Q: The target is the HTH hxlR-type domain-containing protein from Euryarchaeota archaeon, and the binder is an 81-residue minibinder.
Target sequence: MDNLSTEVCDPRYGEVDNILEQLTKSKALHILMILDRSNRPVRFSELKDILDAPSTTVSRRLKELEDCDLIQREKDDEGRLTLYGPTEDTESLSPIMELLFDWVSVRFERNGE
Starting binder sequence: LEAVREAYQNRAKEIYYDLFRVELGYRNLKDLIQLKRIFKRHQRRIYKSTSPAEYKAIYEEFVREARAFVRAAIERALAEQ

Predicted complex (target, then binder):
Amino acid sequence: MDNLSTEVCDPRYGEVDNILEQLTKSKALHILMILDRSNRPVRFSELKDILDAPSTTVSRRLKELEDCDLIQREKDDEGRLTLYGPTEDTESLSPIMELLFDWVSVRFERNGE
Amino acid sequence: LEAVREAYQNRAKEIYYDLFRVELGYRNLKDLIQLKRIFKRHQRRIYKSTSPAEYKAIYEEFVREARAFVRAAIERALAEQ
């Protein structure tokens, strides 16, 4: 009884649900992967061009991701342009994101045989 | 100048992905995270540097540190079997 109750009530299920709600929003994972894979912090205009999405959608996702501490804003060397880069939390998430994309690729190859 | 910096960053990225996918594989999340952190620390150093000599030096430091870490991680995994 107690062991079943402990496993069913594991608080990590709620925490996982919260993360997934953020990550499954339109363009959220795409933004994270772009920033994670980039050699340098990225400008808003660069993100918008890659995503081919409305500016309001990209801006809203960036603010939400920043509020979750997954991305951070930086300034360029001259202090003029706002750049976006990953935080340490995204760095720790990066292997999981890469494995998810790898799993999808394996799944697609099996289905497309 | 900027093209040289990017070339070293891309070489480091290739080493990281090779170590990530081929050497470590999918065995231990903590080791995968640590390898990513080693890579990002050196990538940021290359990005901030203004000297081509520093790009090469930082790249070589990354390769040495990443390979040493992966070797140690593999040895730990074998010892636990």
No binding experiment stands behind what follows: the structures and the verdicts alike are computed predictions. The first mutant carries three mutations: Lys13 to Arg and Arg21 to Asp on binder helix 1, and Leu29 to Tyr on helix 2. Lys13 hydrogen-bonds to target Asn39 and to the backbone of target Arg37, Arg21 forms salt bridges with target Glu98 and Asp102, and Leu29 packs against target Ile96. How does the mutant fare?

A: It is disfavored by the calculation, so the starting design remains the current lead. Arg13 keeps both hydrogen bonds of the lysine, and Tyr29 adds a hydrogen bond to the backbone of target Ser92 while packing against Pro95 and Ile96. Asp21, however, has no steady contact. A likely factor is its negative charge, which cannot pair with acidic Glu98 and Asp102, but the three mutations were not separated.

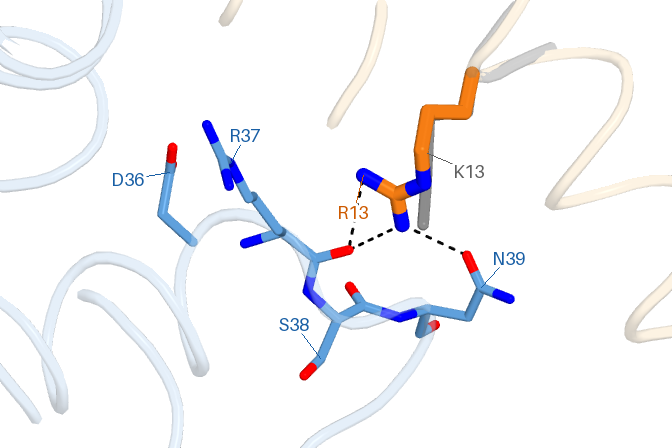
Close-up of Lys13 to Arg, with the old side chain gray, the new one orange and target residues Asp36, Arg37, Ser38 and Asn39 blue. The close-ups each come from a single predicted structure, whose polar contacts are dashed; the text counts only contacts that most of the models share.

Q: Next is a single mutation on helix 2, Lys40 to Arg. The lysine hydrogen-bonds to the backbone of target Asp36 and packs against target Glu91. What does arginine do there?

A: This mutant is favored by the calculation and becomes the current lead. Arg40 gives up the bond to Asp36 but forms a salt bridge with Glu91 and packs against both Glu91 and target Pro86. Nearby, binder Arg44 switches its salt bridge from Glu91 to target Glu74, and binder Lys36 picks up a hydrogen bond to the backbone of Asp36. The gain probably reflects positive charge spread over more of the target's acidic residues.

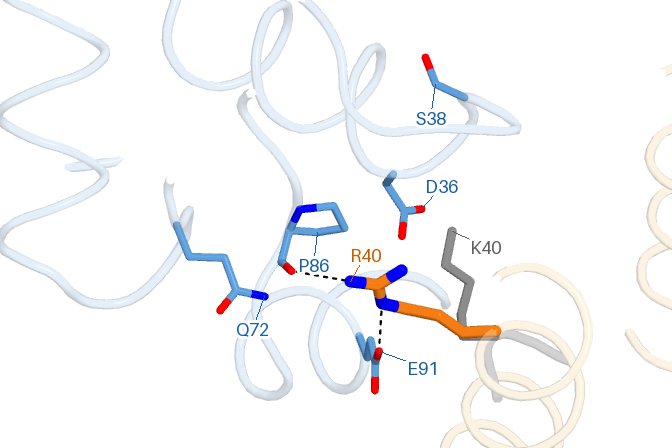
Close-up of Lys40 to Arg near target residues Asp36, Ser38, Gln72, Pro86 and Glu91.

Q: Now the loop between helices 1 and 2, with Tyr26 to Phe. The tyrosine packs against target Leu99 and hydrogen-bonds to target Asp102. Does losing the hydroxyl matter?

A: Hardly: the calculation neither favors nor disfavors the mutant, and the current lead stays. Phe26 still packs against Leu99 without the bond to Asp102. Some neighbors shift too, with binder Phe20 losing its packing on target Pro95 and Glu98. The likely reading is that the aromatic ring supplies most of what this position offers.

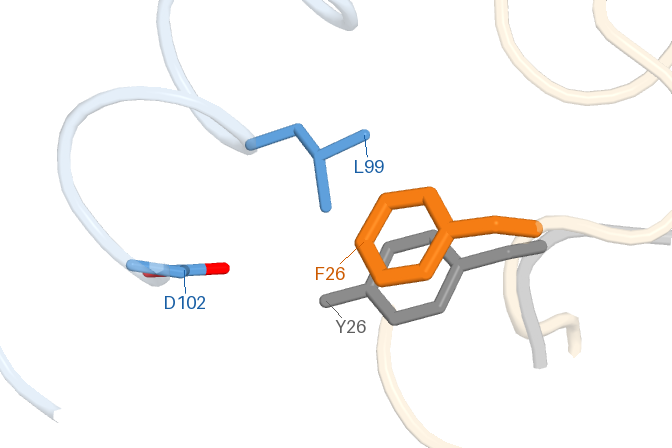
Close-up of Tyr26 to Phe near target residues Leu99 and Asp102.

Q: Then Lys36 to Arg, on helix 2. In the current lead this lysine forms a salt bridge with target Asp36, hydrogen-bonds to that residue's backbone and to target Ser94, and packs against Glu91 and Ser94. Can arginine, which suits position 40, replace it?

A: The calculation disfavors it, and Lys36 is kept. Arg36 reproduces every one of the lysine's contacts, so the direct contacts do not explain the verdict. The changes lie next door: Arg40 loses its packing on Pro86, and Arg44 returns from Glu74 to Glu91. Perhaps the bulkier arginine crowds its neighbors.

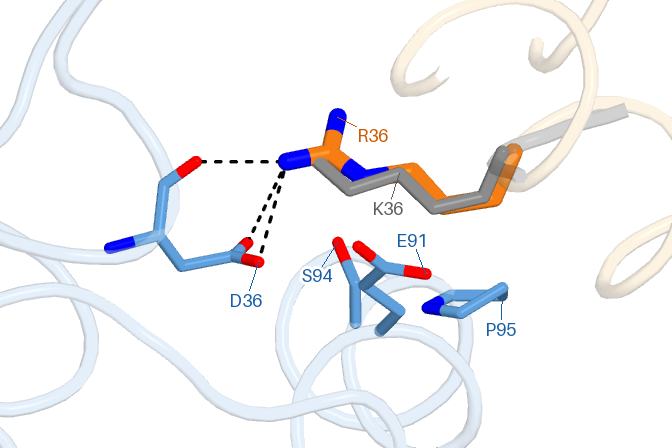
Close-up of Lys36 to Arg near target residues Asp36, Glu91, Ser94 and Pro95.

Q: What of Ile33 to Leu, also on helix 2? The isoleucine packs against target Ser92, and the two side chains are equal in size and both greasy.

A: Even so, this mutant is strongly disfavored by the calculation, and Ile33 stays. Leu33 still packs against Ser92 and reaches Pro95 as well. Elsewhere, binder Leu29 loses Ile96, Lys36 loses its bond to the backbone of Asp36, and binder Gln43 no longer packs against Asn39. The side chain's different shape may be to blame, though the contacts do not fully account for so large a drop.

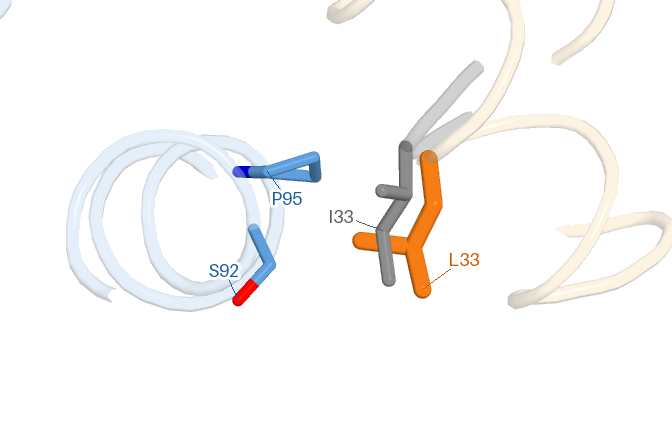
Close-up of Ile33 to Leu near target residues Ser92 and Pro95.

Q: Another triple mutant combines Gln9 to Leu and Tyr17 to Asp, both on helix 1, with Tyr26 to Phe in the loop. Gln9 packs against target Asn39 and hydrogen-bonds to its backbone, Tyr17 packs against and hydrogen-bonds to target Glu98, and Tyr26 touches Leu99 and Asp102 as before.

A: The calculation disfavors it strongly, and none of the three is carried forward. Leu9 keeps the packing but not the hydrogen bond, while Asp17 and Phe26 have no steady contact. Binder Arg21 also loses its salt bridge with Glu98. Since Tyr26 to Phe alone is about neutral, the trouble more likely comes from the other two mutations, which replace polar groups with a greasy side chain and with an acid facing an acidic patch. Their shares cannot be told apart.

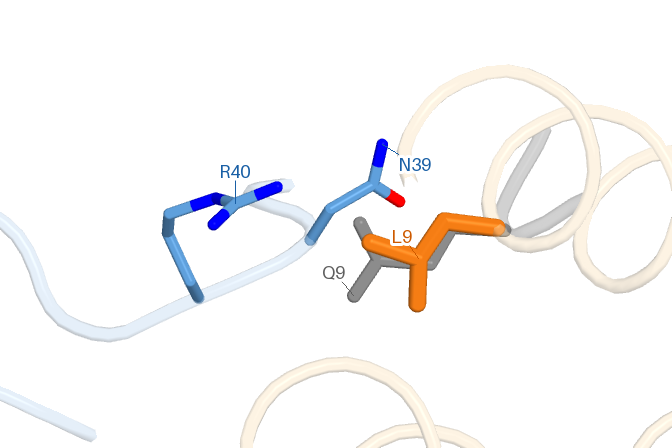
Close-up of Gln9 to Leu near target residues Asn39 and Arg40.

Q: Val22 to Asn is different, because this helix 1 valine has no steady contact with the target. Can a mutation there matter?

A: It can: the mutant is favored by the calculation and becomes the current lead, now with Asn22 alongside Arg40. Asn22 does not touch the target either, and the only recorded change is that Gln43 stops packing against Asn39. The contacts do not explain the gain. A polar side chain may simply suit a position away from the interface better.

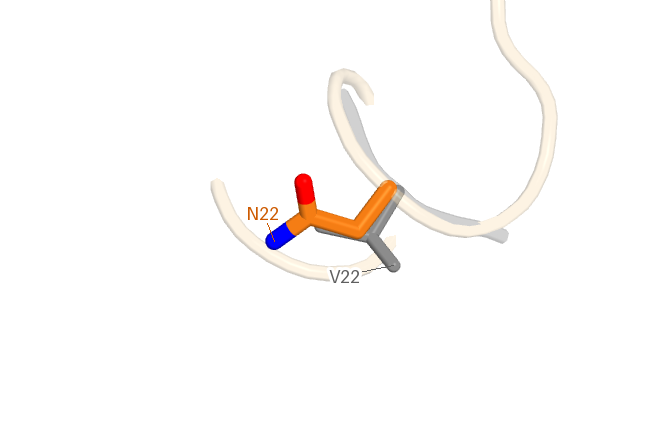
Close-up of Val22 to Asn, where no target residue lies near enough to be drawn.

Q: Gln34 to Glu, on helix 2, also sits out of steady contact with the target. Does adding a negative charge there change the verdict?

A: No, the calculation rates the mutant level with the current lead, which stays as it is. Glu34 makes no steady contact, and nothing else at the interface changes. With no partner close by, the charge probably has little to act on.

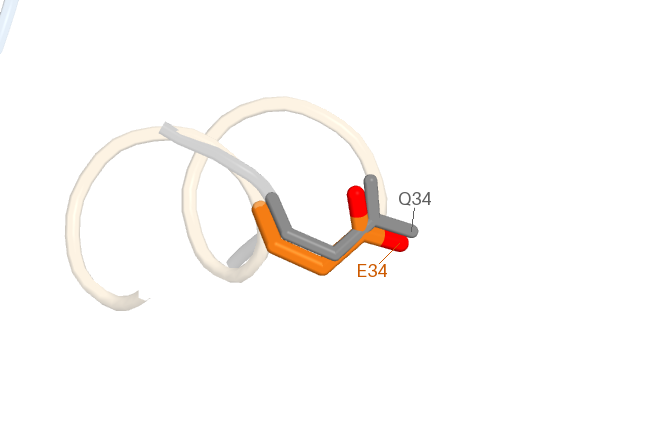
Close-up of Gln34 to Glu, where no target residue lies near enough to be drawn.

Q: Back on helix 1, Asn10 to Glu replaces a residue that hydrogen-bonds to target Asn39. Is the acid an acceptable substitute?

A: It comes out about even in the calculation, so Asn10 is retained. Glu10 also hydrogen-bonds to Asn39, which likely explains why so little changes.

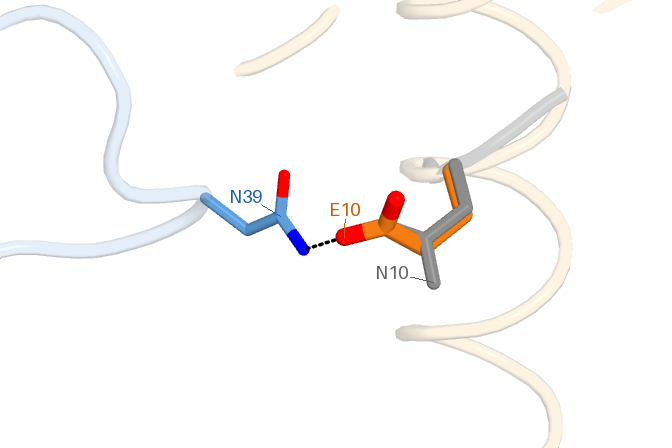
Close-up of Asn10 to Glu near target residue Asn39.

Q: The next mutant trims three side chains: Phe20 to Ala on helix 1, Tyr26 to Ile in the loop and Leu29 to Val on helix 2. Phe20 packs against target Pro95, Glu98 and Leu99, Tyr26 against Leu99, and Leu29 against Ile96.

A: Here the calculation is strongly unfavorable, and all three original residues stay. Ala20 and Val29 have no steady contact, while Ile26 still packs against Leu99. New hydrogen bonds from binder Glu6 to Asn39 and from Gln43 to the backbone of target Ser38 do not rescue it. Lost greasy contact is the probable cause, but the mutant does not show which mutation costs most.

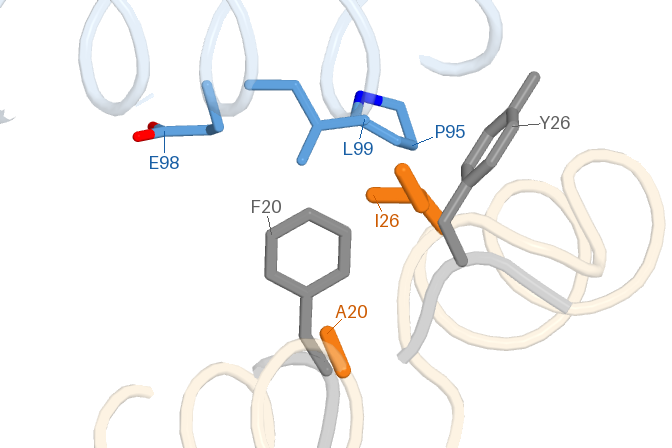
Close-up of Phe20 to Ala and Tyr26 to Ile near target residues Pro95, Glu98 and Leu99.

Q: Consider Leu1 to Ser and Glu2 to Asp at the start of the chain, together with Leu32 to Ala on helix 2. The first two positions have no steady contact, and Leu32 packs against target Pro95.

A: This combination is favored by the calculation, and all three mutations enter the current lead. Ser1 and Asp2 remain out of contact, Ala32 still packs against Pro95, and Phe20 gives up its packing on Leu99. The smaller side chain evidently suffices to touch Pro95, but the gain cannot be assigned to any one mutation.

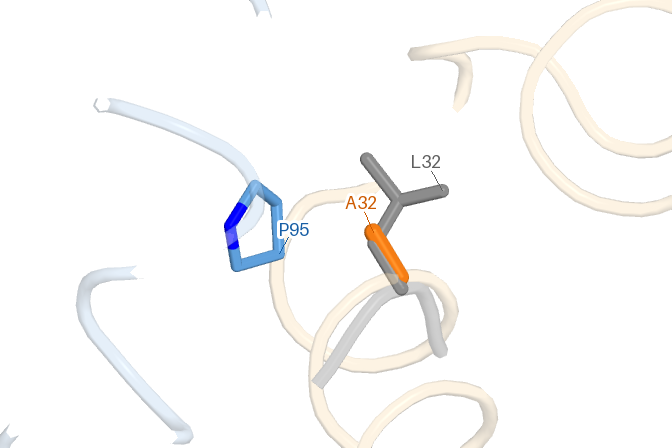
Close-up of Leu32 to Ala near target residue Pro95.

Q: If Ala32 leaves space, would Ala32 to Trp fill it usefully? The alanine packs against Pro95.

A: The calculation disfavors this mutant, and Ala32 stays. Trp32 packs against both Pro95 and Leu99, and Phe20 regains Leu99, so the visible contacts increase. The bulk of the tryptophan may cost more than those contacts return.

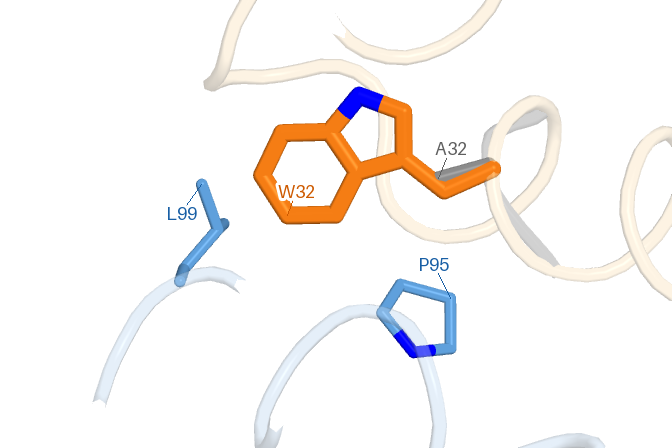
Close-up of Ala32 to Trp near target residues Pro95 and Leu99.

Q: Lys13 to Tyr now tests helix 1 position 13 alone. The lysine still hydrogen-bonds to target Asn39 and the backbone of Arg37.

A: It is strongly disfavored by the calculation, and Lys13 is kept. Tyr13 makes neither bond and only grazes Glu98, while neighboring Tyr17 loses its hydrogen bond and packing there. The likely reason is the loss of a long, charged side chain that can reach its polar partners.

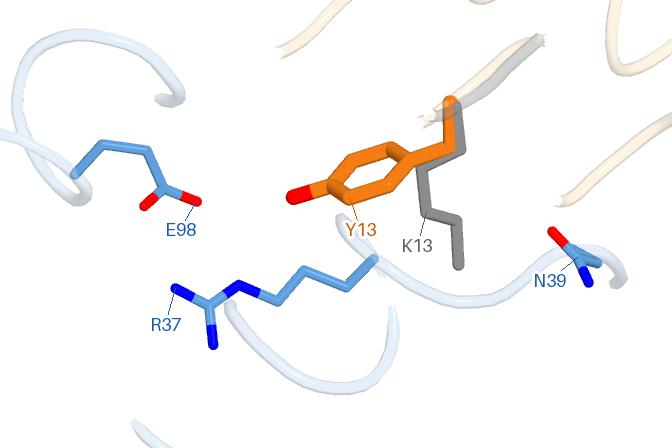
Close-up of Lys13 to Tyr near target residues Arg37, Asn39 and Glu98.

Q: Arg21 to Lys, also on helix 1, preserves the positive charge. The arginine forms salt bridges with Glu98 and Asp102, though it lies close to target Arg37, which has the same charge.

A: The verdict is neutral, and Arg21 remains in the current lead. Lys21 keeps both salt bridges and is no longer close to Arg37. Either positive residue probably serves because the partners are acidic.

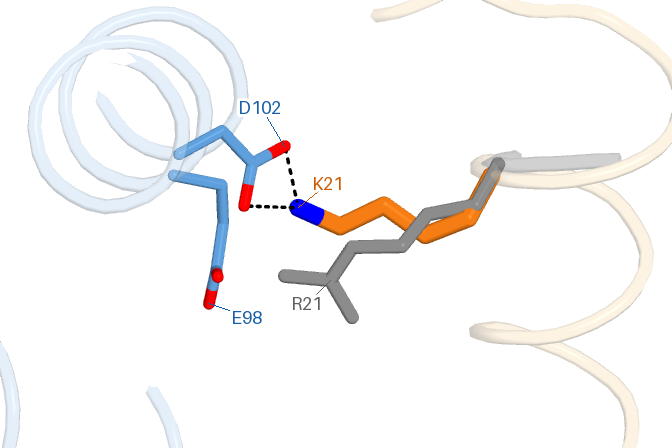
Close-up of Arg21 to Lys near target residues Glu98 and Asp102.

Q: One mutant joins Lys30 to Glu and Phe39 to Tyr on helix 2 with Glu75 to Ala on helix 3. None of the old residues has a steady contact with the target.

A: Taken together, they are neither favored nor disfavored by the calculation, and none is adopted. Glu30 and Ala75 stay out of contact, and Tyr39 only brushes Asn39. With the interface essentially unchanged, a flat result is unsurprising, although opposing small effects could be hidden.

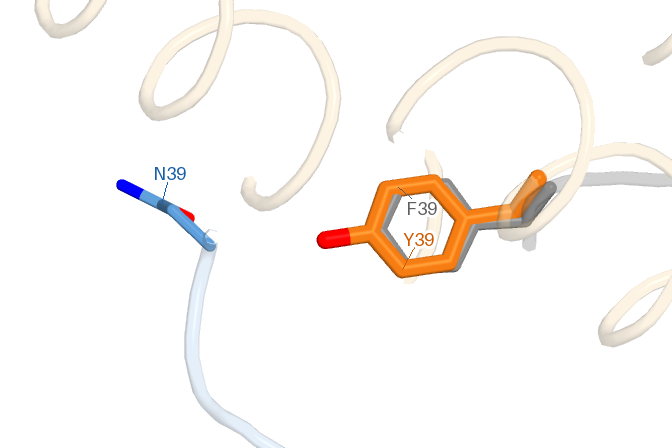
Close-up of Phe39 to Tyr near target residue Asn39.

Q: And Ala32 to Phe, an aromatic side chain smaller than tryptophan at the position that packs against Pro95?

A: That mutant is strongly disfavored by the calculation, so Ala32 remains. Phe32 still packs against Pro95, and Phe20 again reaches Leu99. The contacts do not account for the size of the drop, but a large ring seems poorly tolerated here.

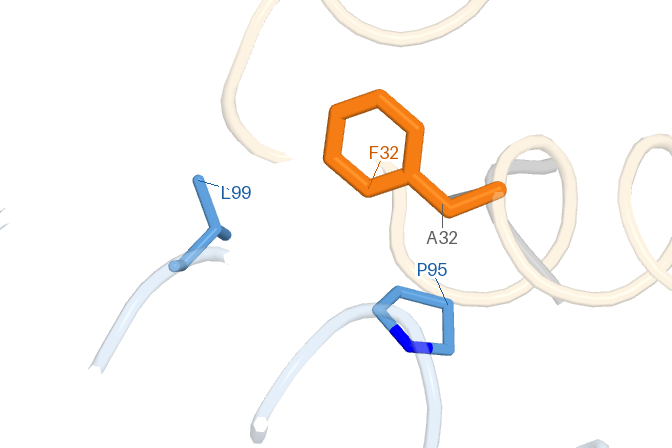
Close-up of Ala32 to Phe near target residues Pro95 and Leu99.

Q: Which design is the overall best, and how does it compare with the start?

A: It is the current lead with Ser1, Asp2, Asn22, Ala32 and Arg40, and the calculation favors it strongly over the starting design.
Final binder sequence: SDAVREAYQNRAKEIYYDLFRNELGYRNLKDAIQLKRIFRRHQRRIYKSTSPAEYKAIYEEFVREARAFVRAAIERALAEQ

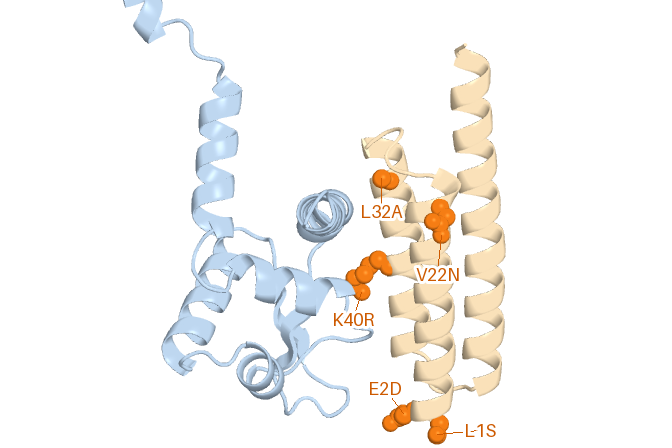
The whole final complex, with the target pale blue, the binder pale orange and the side chains that differ from the start shown as orange spheres.

Q: What, then, does this target want from a binder?

A: The predictions favor positive side chains facing its acidic residues. Arginine at 40 pairs with Glu91, lysine at 36 with Asp36, and either arginine or lysine at 21 with Glu98 and Asp102. The two are not always interchangeable, since position 36 prefers lysine. At 13, lysine serves Asn39 and the backbone of Arg37, and tyrosine is a poor substitute. At 10, asparagine and glutamate both satisfy Asn39.

Along the greasy strip of Pro95, Ile96 and Leu99, the predictions favor keeping Phe20 and Leu29, though these were only changed in company. Position 26 accepts tyrosine or phenylalanine. Position 33 wants isoleucine rather than leucine, and position 32 does better with alanine than with a large aromatic ring. Gln9 and Tyr17 are best left alone, with the doubt that they were only changed together.

Things to avoid are acids facing Glu98 and Asp102, and bulk added merely to gain contacts. Positions out of contact deserve attention too: asparagine at 22 is favored without touching the target.